User: How does a small helical protein hold on to a surface that is mostly greasy, with large aromatic residues showing, yet also carries charges of both signs? Oily side chains could cover the first part, but any charge they bury needs an answer. The target is a LysR-family regulatory helix-turn-helix protein from Gammaproteobacteria, a member of a large family of DNA-binding transcription regulators.

Target sequence: MRDLPPTATLRAFEVATRHTTFTSAAQELHVTQSAVSHQLKHLEALWGLQLFERGKSLSLTPAGVHWRPS

Starting binder, which is the first template: PLPDVTSMSLEELQEFFREEMRKMGRYYRKRMEKAGESERKEIFAEYLRSSLRYQIAVLEQLKGNLDKYGGLSEEDLLKIFLEIQREVMAE

Predicted complex (target, then binder):
């Protein structure tokens, strides 16, 4: 494992927002749960935002939603 | 539908992407105006998915054509797109 290409990182995020567990997201991507977690952490670092709540379930954080209606 | 971005300069690409994120942002902001907290989370998740799908599509179209941008990597371009999205979100 050398580099994680940006499209793979974006795909992992897209899949993760459609699942409630790391297990099911990993199954769709054909990778391990730790690989999904690593890719999501990489995206969070690039974006400068924490995007997912850390716990048993996989869900977007409320704090990541600072976007206000205009 | 994604237009042919391979002929765009970096400046043109950034302007194009910014306007696309503004259009997408206007759509999702309108939906969020009347939403409750739980609906807002799902609408925001949908917005992020849509914008990242769009970014993936742009990066895939540009694959093999990044040399004209002075040696930017795919990761460099992703950082630029994510910064533009953050800026549009703050508008």
């Amino acid at each position: 494992m050398r580099d994680l290409p940006p499209t793979a990182t974006l795909r992992a995020f897209e899949v993760a927002t459609r699942h409630t567990t790391f297990t099911s997201a990993a199954q769709e991507l054909h990778v391990t749960q730790s690989a999904v977690s690593h890719q999501l952490k990489h995206l969070e670092a690039l974006w400068g935002l924490q995007l997912f709540e850390r716990g048993k379930s996989l869900s977007l954080t409320p704090a990541g939603v600072h976007w206000r209606p205009s | 539908p994604l237009p042919d971005v391979t002929s765009m300069s970096l400046e043109e690409l950034q302007e194009f992407f910014r306007e696309e994120m503004r259009k997408m942002g206007r759509y999702y902001r309108k939906r969020m105006e009347k939403a409750g907290e739980s609906e807002r989370k799902e609408i925001f998740a949908e917005y992020l998915r849509s914008s990242l799908r769009y970014q993936i599509a742009v990066l895939e179209q540009l694959k093999g054509n990044l040399d004209k941008y002075g040696g930017l990597s795919e990761e460099d371009l992703l950082k630029i797109f994510l910064e533009i999205q953050r800026e549009v979100m703050a508008e």

What does the template place where?

Reply: No binding measurement enters this discussion; the structures and the outcomes are all computed. In the model, the binder's helix 2 crosses the middle of the site. Its L48, L52 and I56 cover the target's L10, F13 and W47, while its R49 and R53 sit near the target's E14. Helix 1 brings Y28, R29 and M32 to the target's W67. Helix 3 sets L78 and L82 against the target's L10, L43, L46 and W47, with R86 beside W47.

User: Take the double mutant G25->A, F44->W. G25 is on helix 1 and F44 on helix 2, both near the target's W67. Does predicted binding survive intact?

Reply: Yes, and it is predicted to improve. F44 lies against the target's G64 and W67; W44 keeps both and adds A63. A25 now rests on W67, which G25 only grazed. A larger aromatic surface probably suits this greasy corner, but the swaps came together, so neither can claim the gain. Both enter the template.

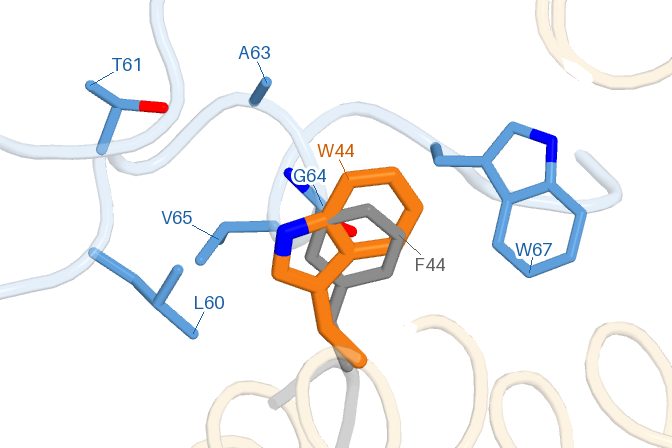
F44->W on the binder, old side chain gray and new one orange, with the target's L60, A63, G64 and W67 in blue. These views use one predicted model apiece and draw its polar contacts as dashes; the description keeps to bonds found in a majority of the models.

User: Characterise the predicted binding outcome of R53->N. In the template, this helix 2 arginine forms a salt bridge with the target's E14.

Reply: Unchanged binding, by prediction. N53 has no charge and hardly meets E14, so the salt bridge is gone. In the starting design R53 also sits near the target's R18, a like charge, which may be why losing the bridge costs so little. The template keeps R53.

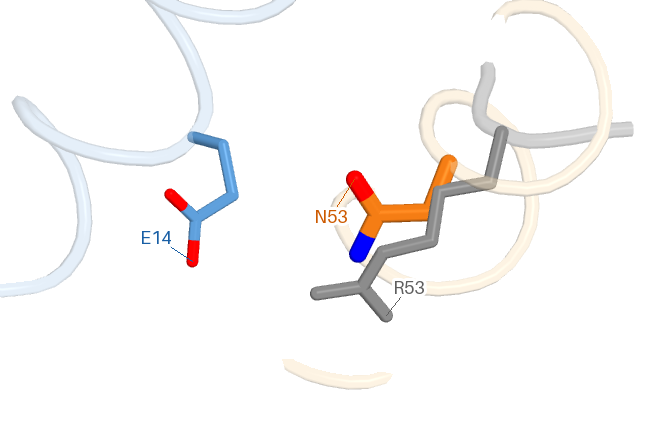
R53->N on the binder, beside the target's E14.

User: Summarise the predicted consequence of R86->E for the target. R86 is on helix 3, and its side chain hydrogen-bonds to the backbone of the target's W47.

Reply: Reduced binding is predicted. E86 loses that hydrogen bond and only skims the target's W47 and L49, which R86 lies against. The likely reason is the lost hydrogen bond, which the shorter, negatively charged side chain does not replace. R86 stays.

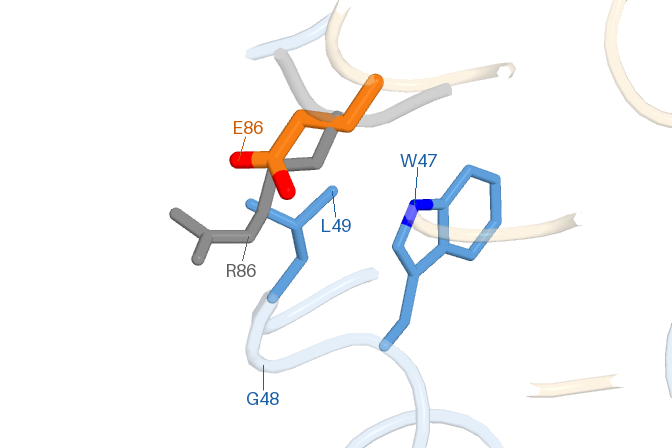
R86->E on the binder, with the target's W47, G48 and L49.

User: I need a short answer for my report: what is the expected effect on binding of R29->M with E75->R? R29 on helix 1 touches the target's W67; E75 on helix 3 touches L46 and hydrogen-bonds to H42.

Reply: The pair is expected to diminish binding. M29 still covers W67 and also reaches the target's R68. R75 gives up H42 and L46 for a salt bridge with the target's D3. The new salt bridge evidently does not rescue the mutant, but the contacts cannot say which swap does the harm. Neither is kept.

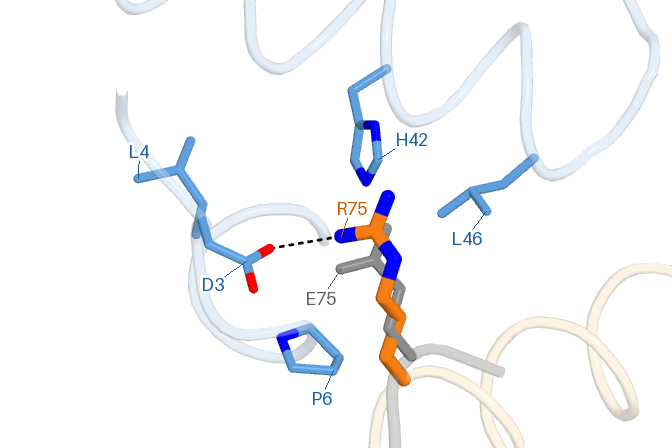
E75->R on the binder, with the target's D3, H42 and L46.

User: Does predicted binding survive Y47->L plus E60->Q intact? Both residues are on helix 2: Y47 lies against the target's W67, and E60 is at the edge of T7.

Reply: No, it is predicted to weaken. L47 still touches W67 and Q60 still brushes T7, but nearby contacts slip: W44 leaves W67, and L52 leaves the target's W47. Losing the aromatic ring at 47 may loosen the packing around W67, though the two swaps are not separated. The template is unchanged.

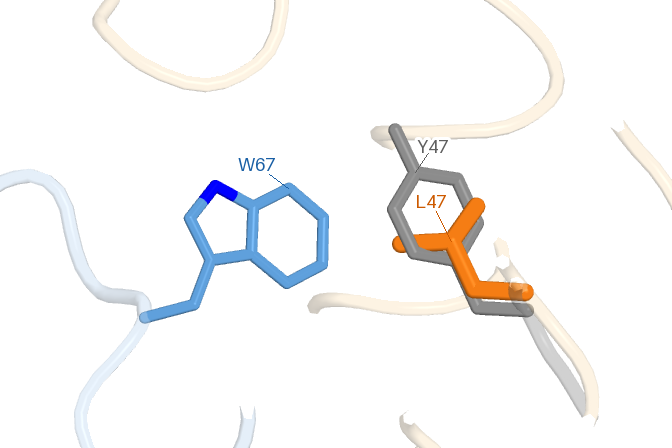
Y47->L on the binder, facing the target's W67.

User: Characterise the predicted outcome of L59->M with R86->K. L59, near the end of helix 2, has no steady contact in the template; R86 holds the backbone of the target's W47.

Reply: Unchanged binding is predicted. K86 keeps the hydrogen bond to W47's backbone and the contacts with the target's W47 and L49. M59 only brushes P6. Lysine probably serves at 86 because it is also long and positively charged. With no gain, neither swap is carried forward.

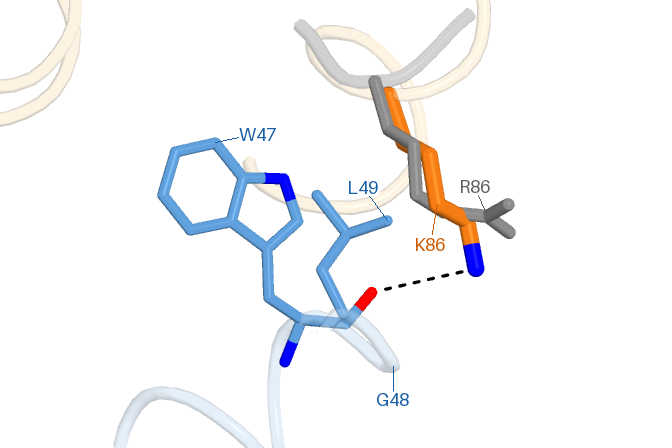
R86->K on the binder, with the target's W47, G48 and L49.

User: Summarise the predicted consequence of W44->L with I56->F. Both are on helix 2, W44 by the target's W67 and I56 over P6 and L10.

Reply: Reduced binding is predicted. L44 lets go of the target's A63, G64 and W67 and touches P62 instead, while F56 keeps I56's contacts with P6 and L10. The smaller, non-aromatic side chain at 44 probably covers too little, but the pair was not split. W44 and I56 remain.

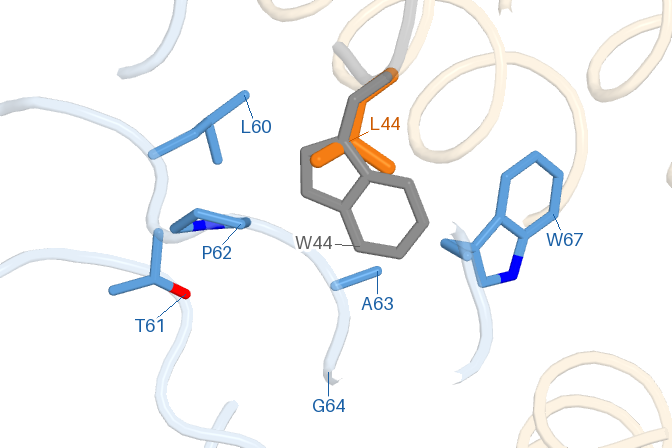
W44->L on the binder, with the target's P62, A63, G64 and W67.

User: I need a short answer for my report: what is the expected effect of L52->V? L52 is mid-helix 2, against the target's L10, F13 and W47.

Reply: It is expected to enhance binding, and by a large margin. V52 keeps L10 and F13 but gives up W47. Around it, the binder's R49 reaches the target's R18, I56 reaches R11, and E60 forms a salt bridge with R11. A smaller side chain may let its neighbours settle better, an inference from those gains. V52 joins the template.

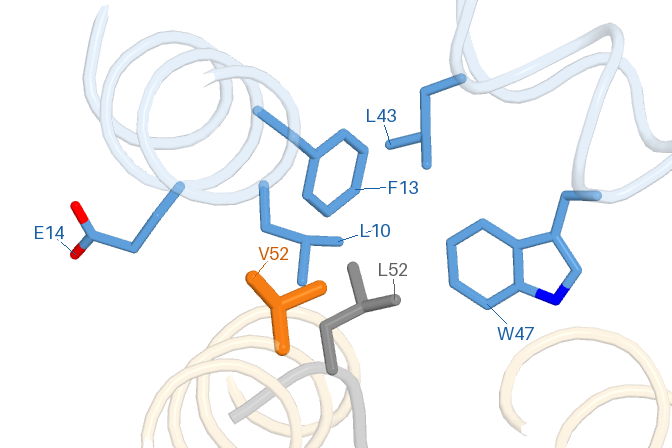
L52->V on the binder, with the target's L10, F13 and W47.

User: Does predicted binding survive E33->K with V52->L intact? E33 is on helix 1 beside the target's P69; the second swap restores leucine in mid-helix 2.

Reply: No, it is predicted to weaken. L52 regains the target's W47, but R49 loses its hydrogen bond to T17's backbone and I56 loses R11. K33 leaves P69 and only just meets S70. Since L52->V helped on its own, the return to leucine is the likelier cause. The template keeps E33 and V52.

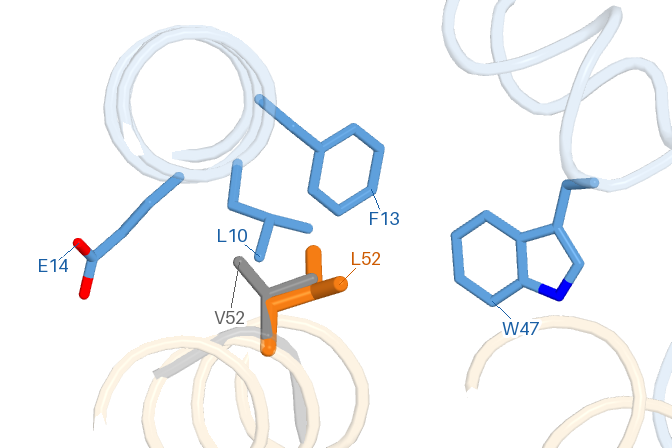
V52->L on the binder, with the target's L10, F13 and W47.

User: Characterise the predicted outcome of R49->Q. This helix 2 arginine touches the target's E14, T17 and R18, and hydrogen-bonds to both T17 itself and its backbone.

Reply: Impaired binding is predicted. Q49 keeps the hydrogen bond to T17 itself but loses the one to T17's backbone, along with E14 and R18. Glutamine is polar but uncharged and shorter, so it probably cannot serve E14 and T17 together. R49 stays.

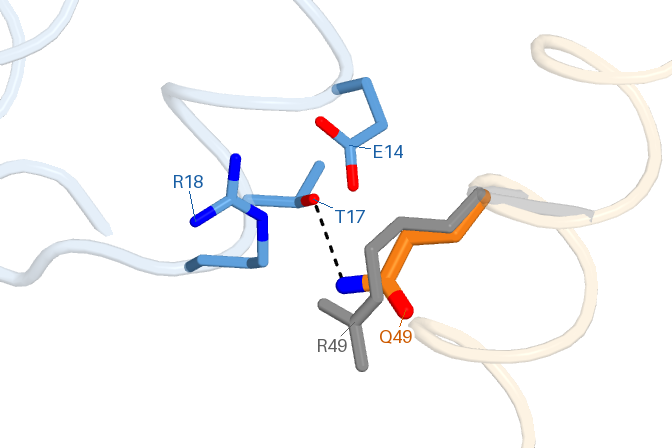
R49->Q on the binder, with the target's E14, T17 and R18.

User: Summarise the predicted consequence of E33->R with K63->E. E33 lies by the target's P69, and K63 is in a binder loop with no steady target contact.

Reply: Unaltered binding is predicted. R33 rests on P69 just as E33 does, and E63 touches the target no more than K63 did. Both charges are reversed, but neither side chain has a charged partner on the target, which probably explains the indifference. The template does not change.

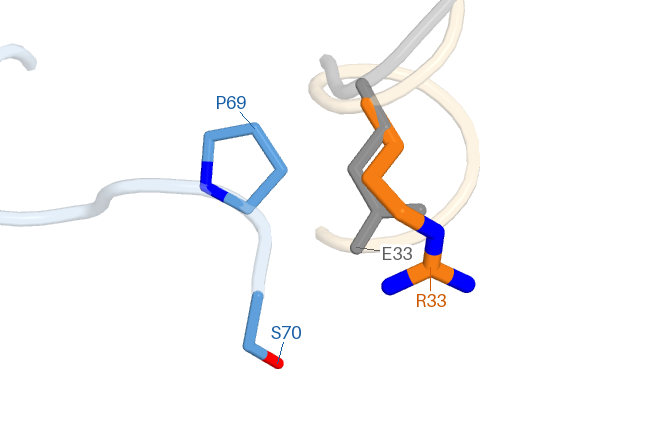
E33->R on the binder, with the target's P69 and S70.

User: I need a short answer for my report: what is the expected effect of E33->R alone?

Reply: It is expected to have no effect. R33 again lies against the target's P69, as E33 does. Either charge seems acceptable at this edge, where the contact is with an uncharged proline. E33 remains in the template for now.

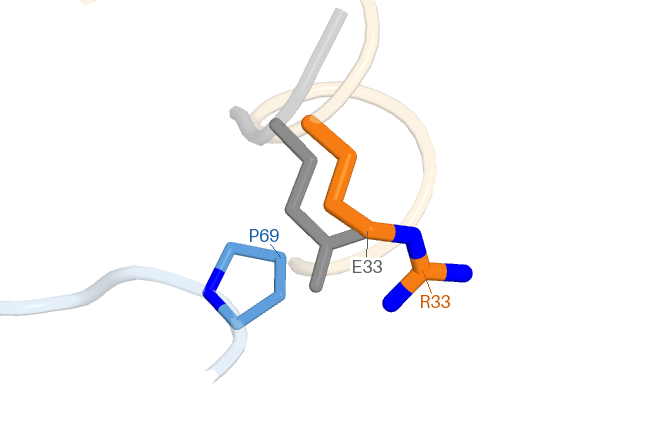
E33->R as a single swap on the binder, beside the target's P69.

User: Does predicted binding survive M32->V, K41->H, L82->Y and R86->Y together? M32 meets the target's W67, K41 hydrogen-bonds to S59, L82 fills the space by L43, L46 and W47, and R86 holds W47's backbone.

Reply: No, it is predicted to weaken severely. The model does not settle on a reliable placement for this mutant, so its new contacts cannot be read. Four swaps at or near the interface disturb greasy and polar contacts at once, and none can be singled out. All four are dropped.

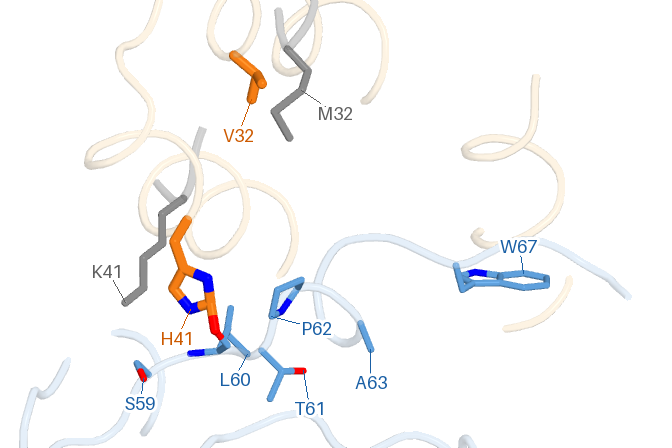
K41->H and M32->V on the binder, with the target's S59, L60 and W67.

User: Characterise the predicted outcome of L59->T with L82->F. L59 on helix 2 touches the target's T7; L82 on helix 3 lies against L43, L46 and W47.

Reply: Severely impaired binding is predicted. Yet T59 still touches T7, and F82 keeps L82's three neighbours and adds the target's L10. L82's backbone hydrogen bond to W47 disappears, as does the binder's L78 contact with L46. These changes look too small to explain so large a loss, and the swaps are not separated. Both leucines stay.

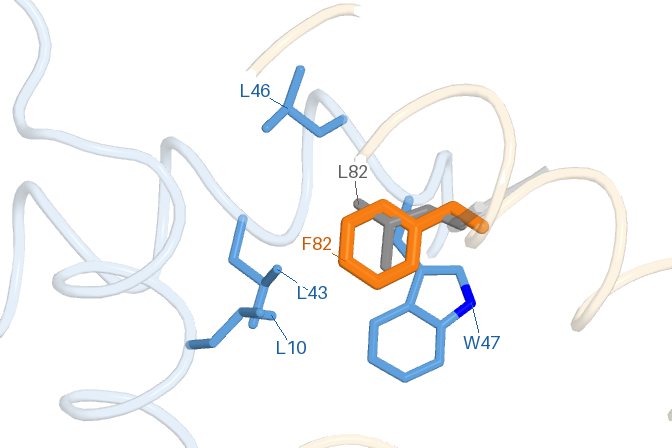
L82->F on the binder, with the target's L10, L43, L46 and W47.

User: Summarise the predicted consequence of Q85->M. Q85 is on helix 3, against the target's W47.

Reply: Unaltered binding is predicted. M85 lies against W47 as Q85 does. A broad aromatic neighbour can probably accept either a polar or an oily side chain here. Q85 stays.

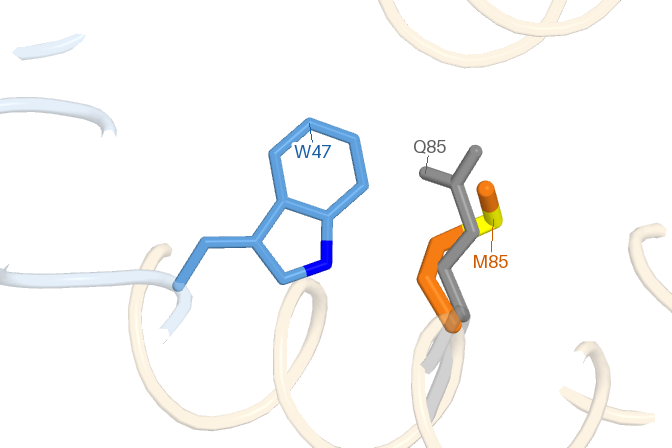
Q85->M on the binder, against the target's W47.

User: I need a short answer for my report: what is the expected effect of E19->R, E33->R, Q55->M and Q85->N together? E19 touches nothing on the target, E33 touches P69, Q55 is at the edge of L10, and Q85 lies against W47.

Reply: Together they are expected to enhance binding. M55 now lies firmly on the target's L10, and N85 adds a hydrogen bond to W47. R33 lets go of P69, and R19 still touches nothing. Elsewhere, W44 reaches L60 and its side chain hydrogen-bonds to T61's backbone. Oily M55 against oily L10 is a plausible contributor, but the credit belongs to the group. All four enter the template.

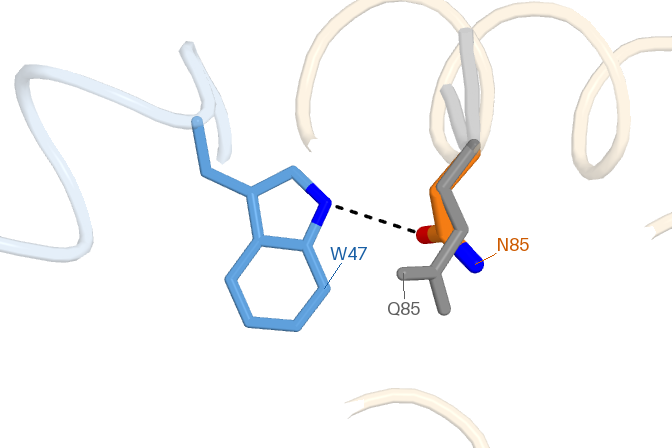
Q85->N on the binder, beside the target's W47.

User: Does predicted binding survive W44->F, V52->L, I56->F and L66->R together? The first three are on helix 2 at the interface; L66 is in a loop, away from the target.

Reply: No, it is predicted to weaken severely. F44 loses the target's L60, A63 and H66 and the hydrogen bond to T61's backbone, though it gains G64. L52 drops L10, and F56 trades R11 for P6 and T9. R66 touches nothing. Losing tryptophan's larger surface and its hydrogen bond probably hurts, but four swaps share the blame. The template is unchanged.

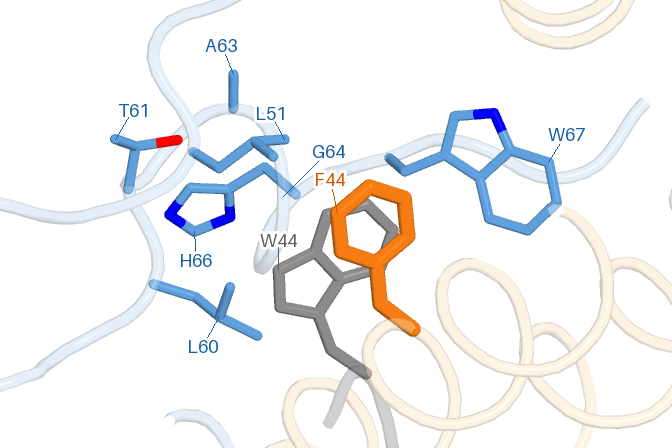
W44->F on the binder, with the target's L60, T61, A63, H66 and W67.

User: Characterise the predicted outcome of R49->M, at the helix 2 arginine that meets the target's E14, T17 and R18.

Reply: Severely impaired binding is predicted, and the model finds no dependable placement for the mutant. Methionine has length but neither charge nor hydrogen-bonding ability to offer E14 and T17, which is the probable reason. This is a single swap, so the loss belongs to position 49. R49 stays.

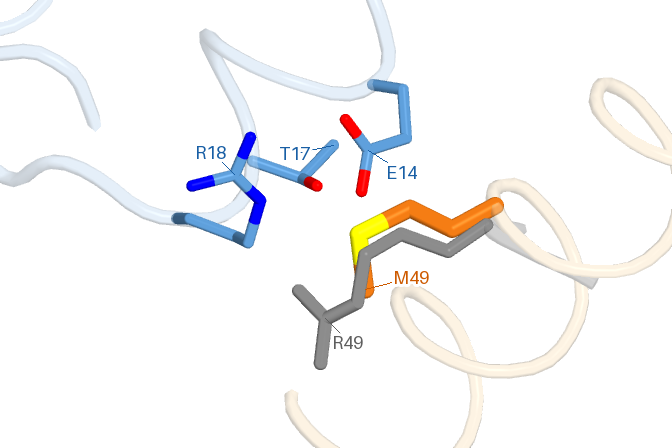
R49->M, laid onto the earlier design's pose, with the target's E14, T17 and R18.

User: Summarise the predicted consequence of R29->Q, on helix 1 against the target's W67.

Reply: Unaltered binding is predicted. Q29 still lies against W67, although the binder's M89 loses its contact with the target's W47. The positive charge at 29 seems dispensable while W67 stays covered. The template keeps R29.

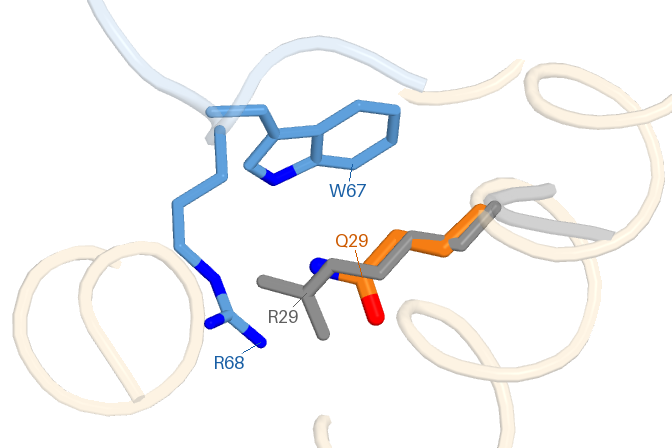
R29->Q on the binder, with the target's W67 and R68.

User: Which design stands as the best, and what does it carry?

Reply: It is the template with G25->A, F44->W, L52->V, E19->R, E33->R, Q55->M and Q85->N, predicted to bind far better than the start. Whether it binds in reality is unknown.

Final binder sequence: PLPDVTSMSLEELQEFFRREMRKMARYYRKRMRKAGESERKEIWAEYLRSSVRYMIAVLEQLKGNLDKYGGLSEEDLLKIFLEINREVMAE

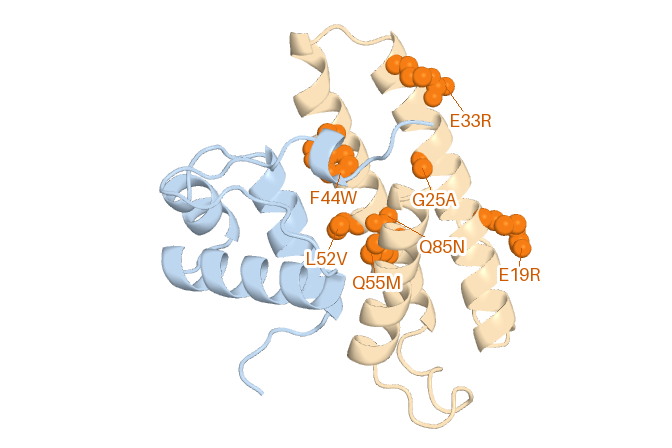
The whole final complex, target pale blue and binder pale orange, with the side chains that differ from the start as orange spheres.

User: So what does this target want from a binder?

Reply: The predictions favor an oily helix 2 with one well-placed arginine. Position 49 is the clearest case: it needs arginine's charge and hydrogen bonds for the target's E14 and T17, since glutamine is predicted to weaken binding and methionine to ruin it. Position 52 favors compact valine over leucine against L10 and F13. Position 44 appears to want tryptophan, near L60, A63 and W67; leucine and phenylalanine appear only in losing groups, so that lesson is less certain.

On helix 3, position 86 should hold W47's backbone with a long, positive side chain: arginine does, lysine seems equivalent, and glutamate is predicted to be worse. Leucine at 82 is the safe choice beside L43, L46 and W47, though its replacements were never tested alone. Methionine at 55 and asparagine at 85 belong to a winning group, without separate proof.

Some positions are forgiving. Position 53 tolerates losing its salt bridge with E14, 29 accepts glutamine, 33 accepts either charge, and 85 accepts methionine. What to avoid is an uncharged side chain at 49, a negative one at 86, and leucine at 52. Be wary, too, of judging a swap by its contacts alone: L52->V gives up a contact with W47 and is still predicted to be much better.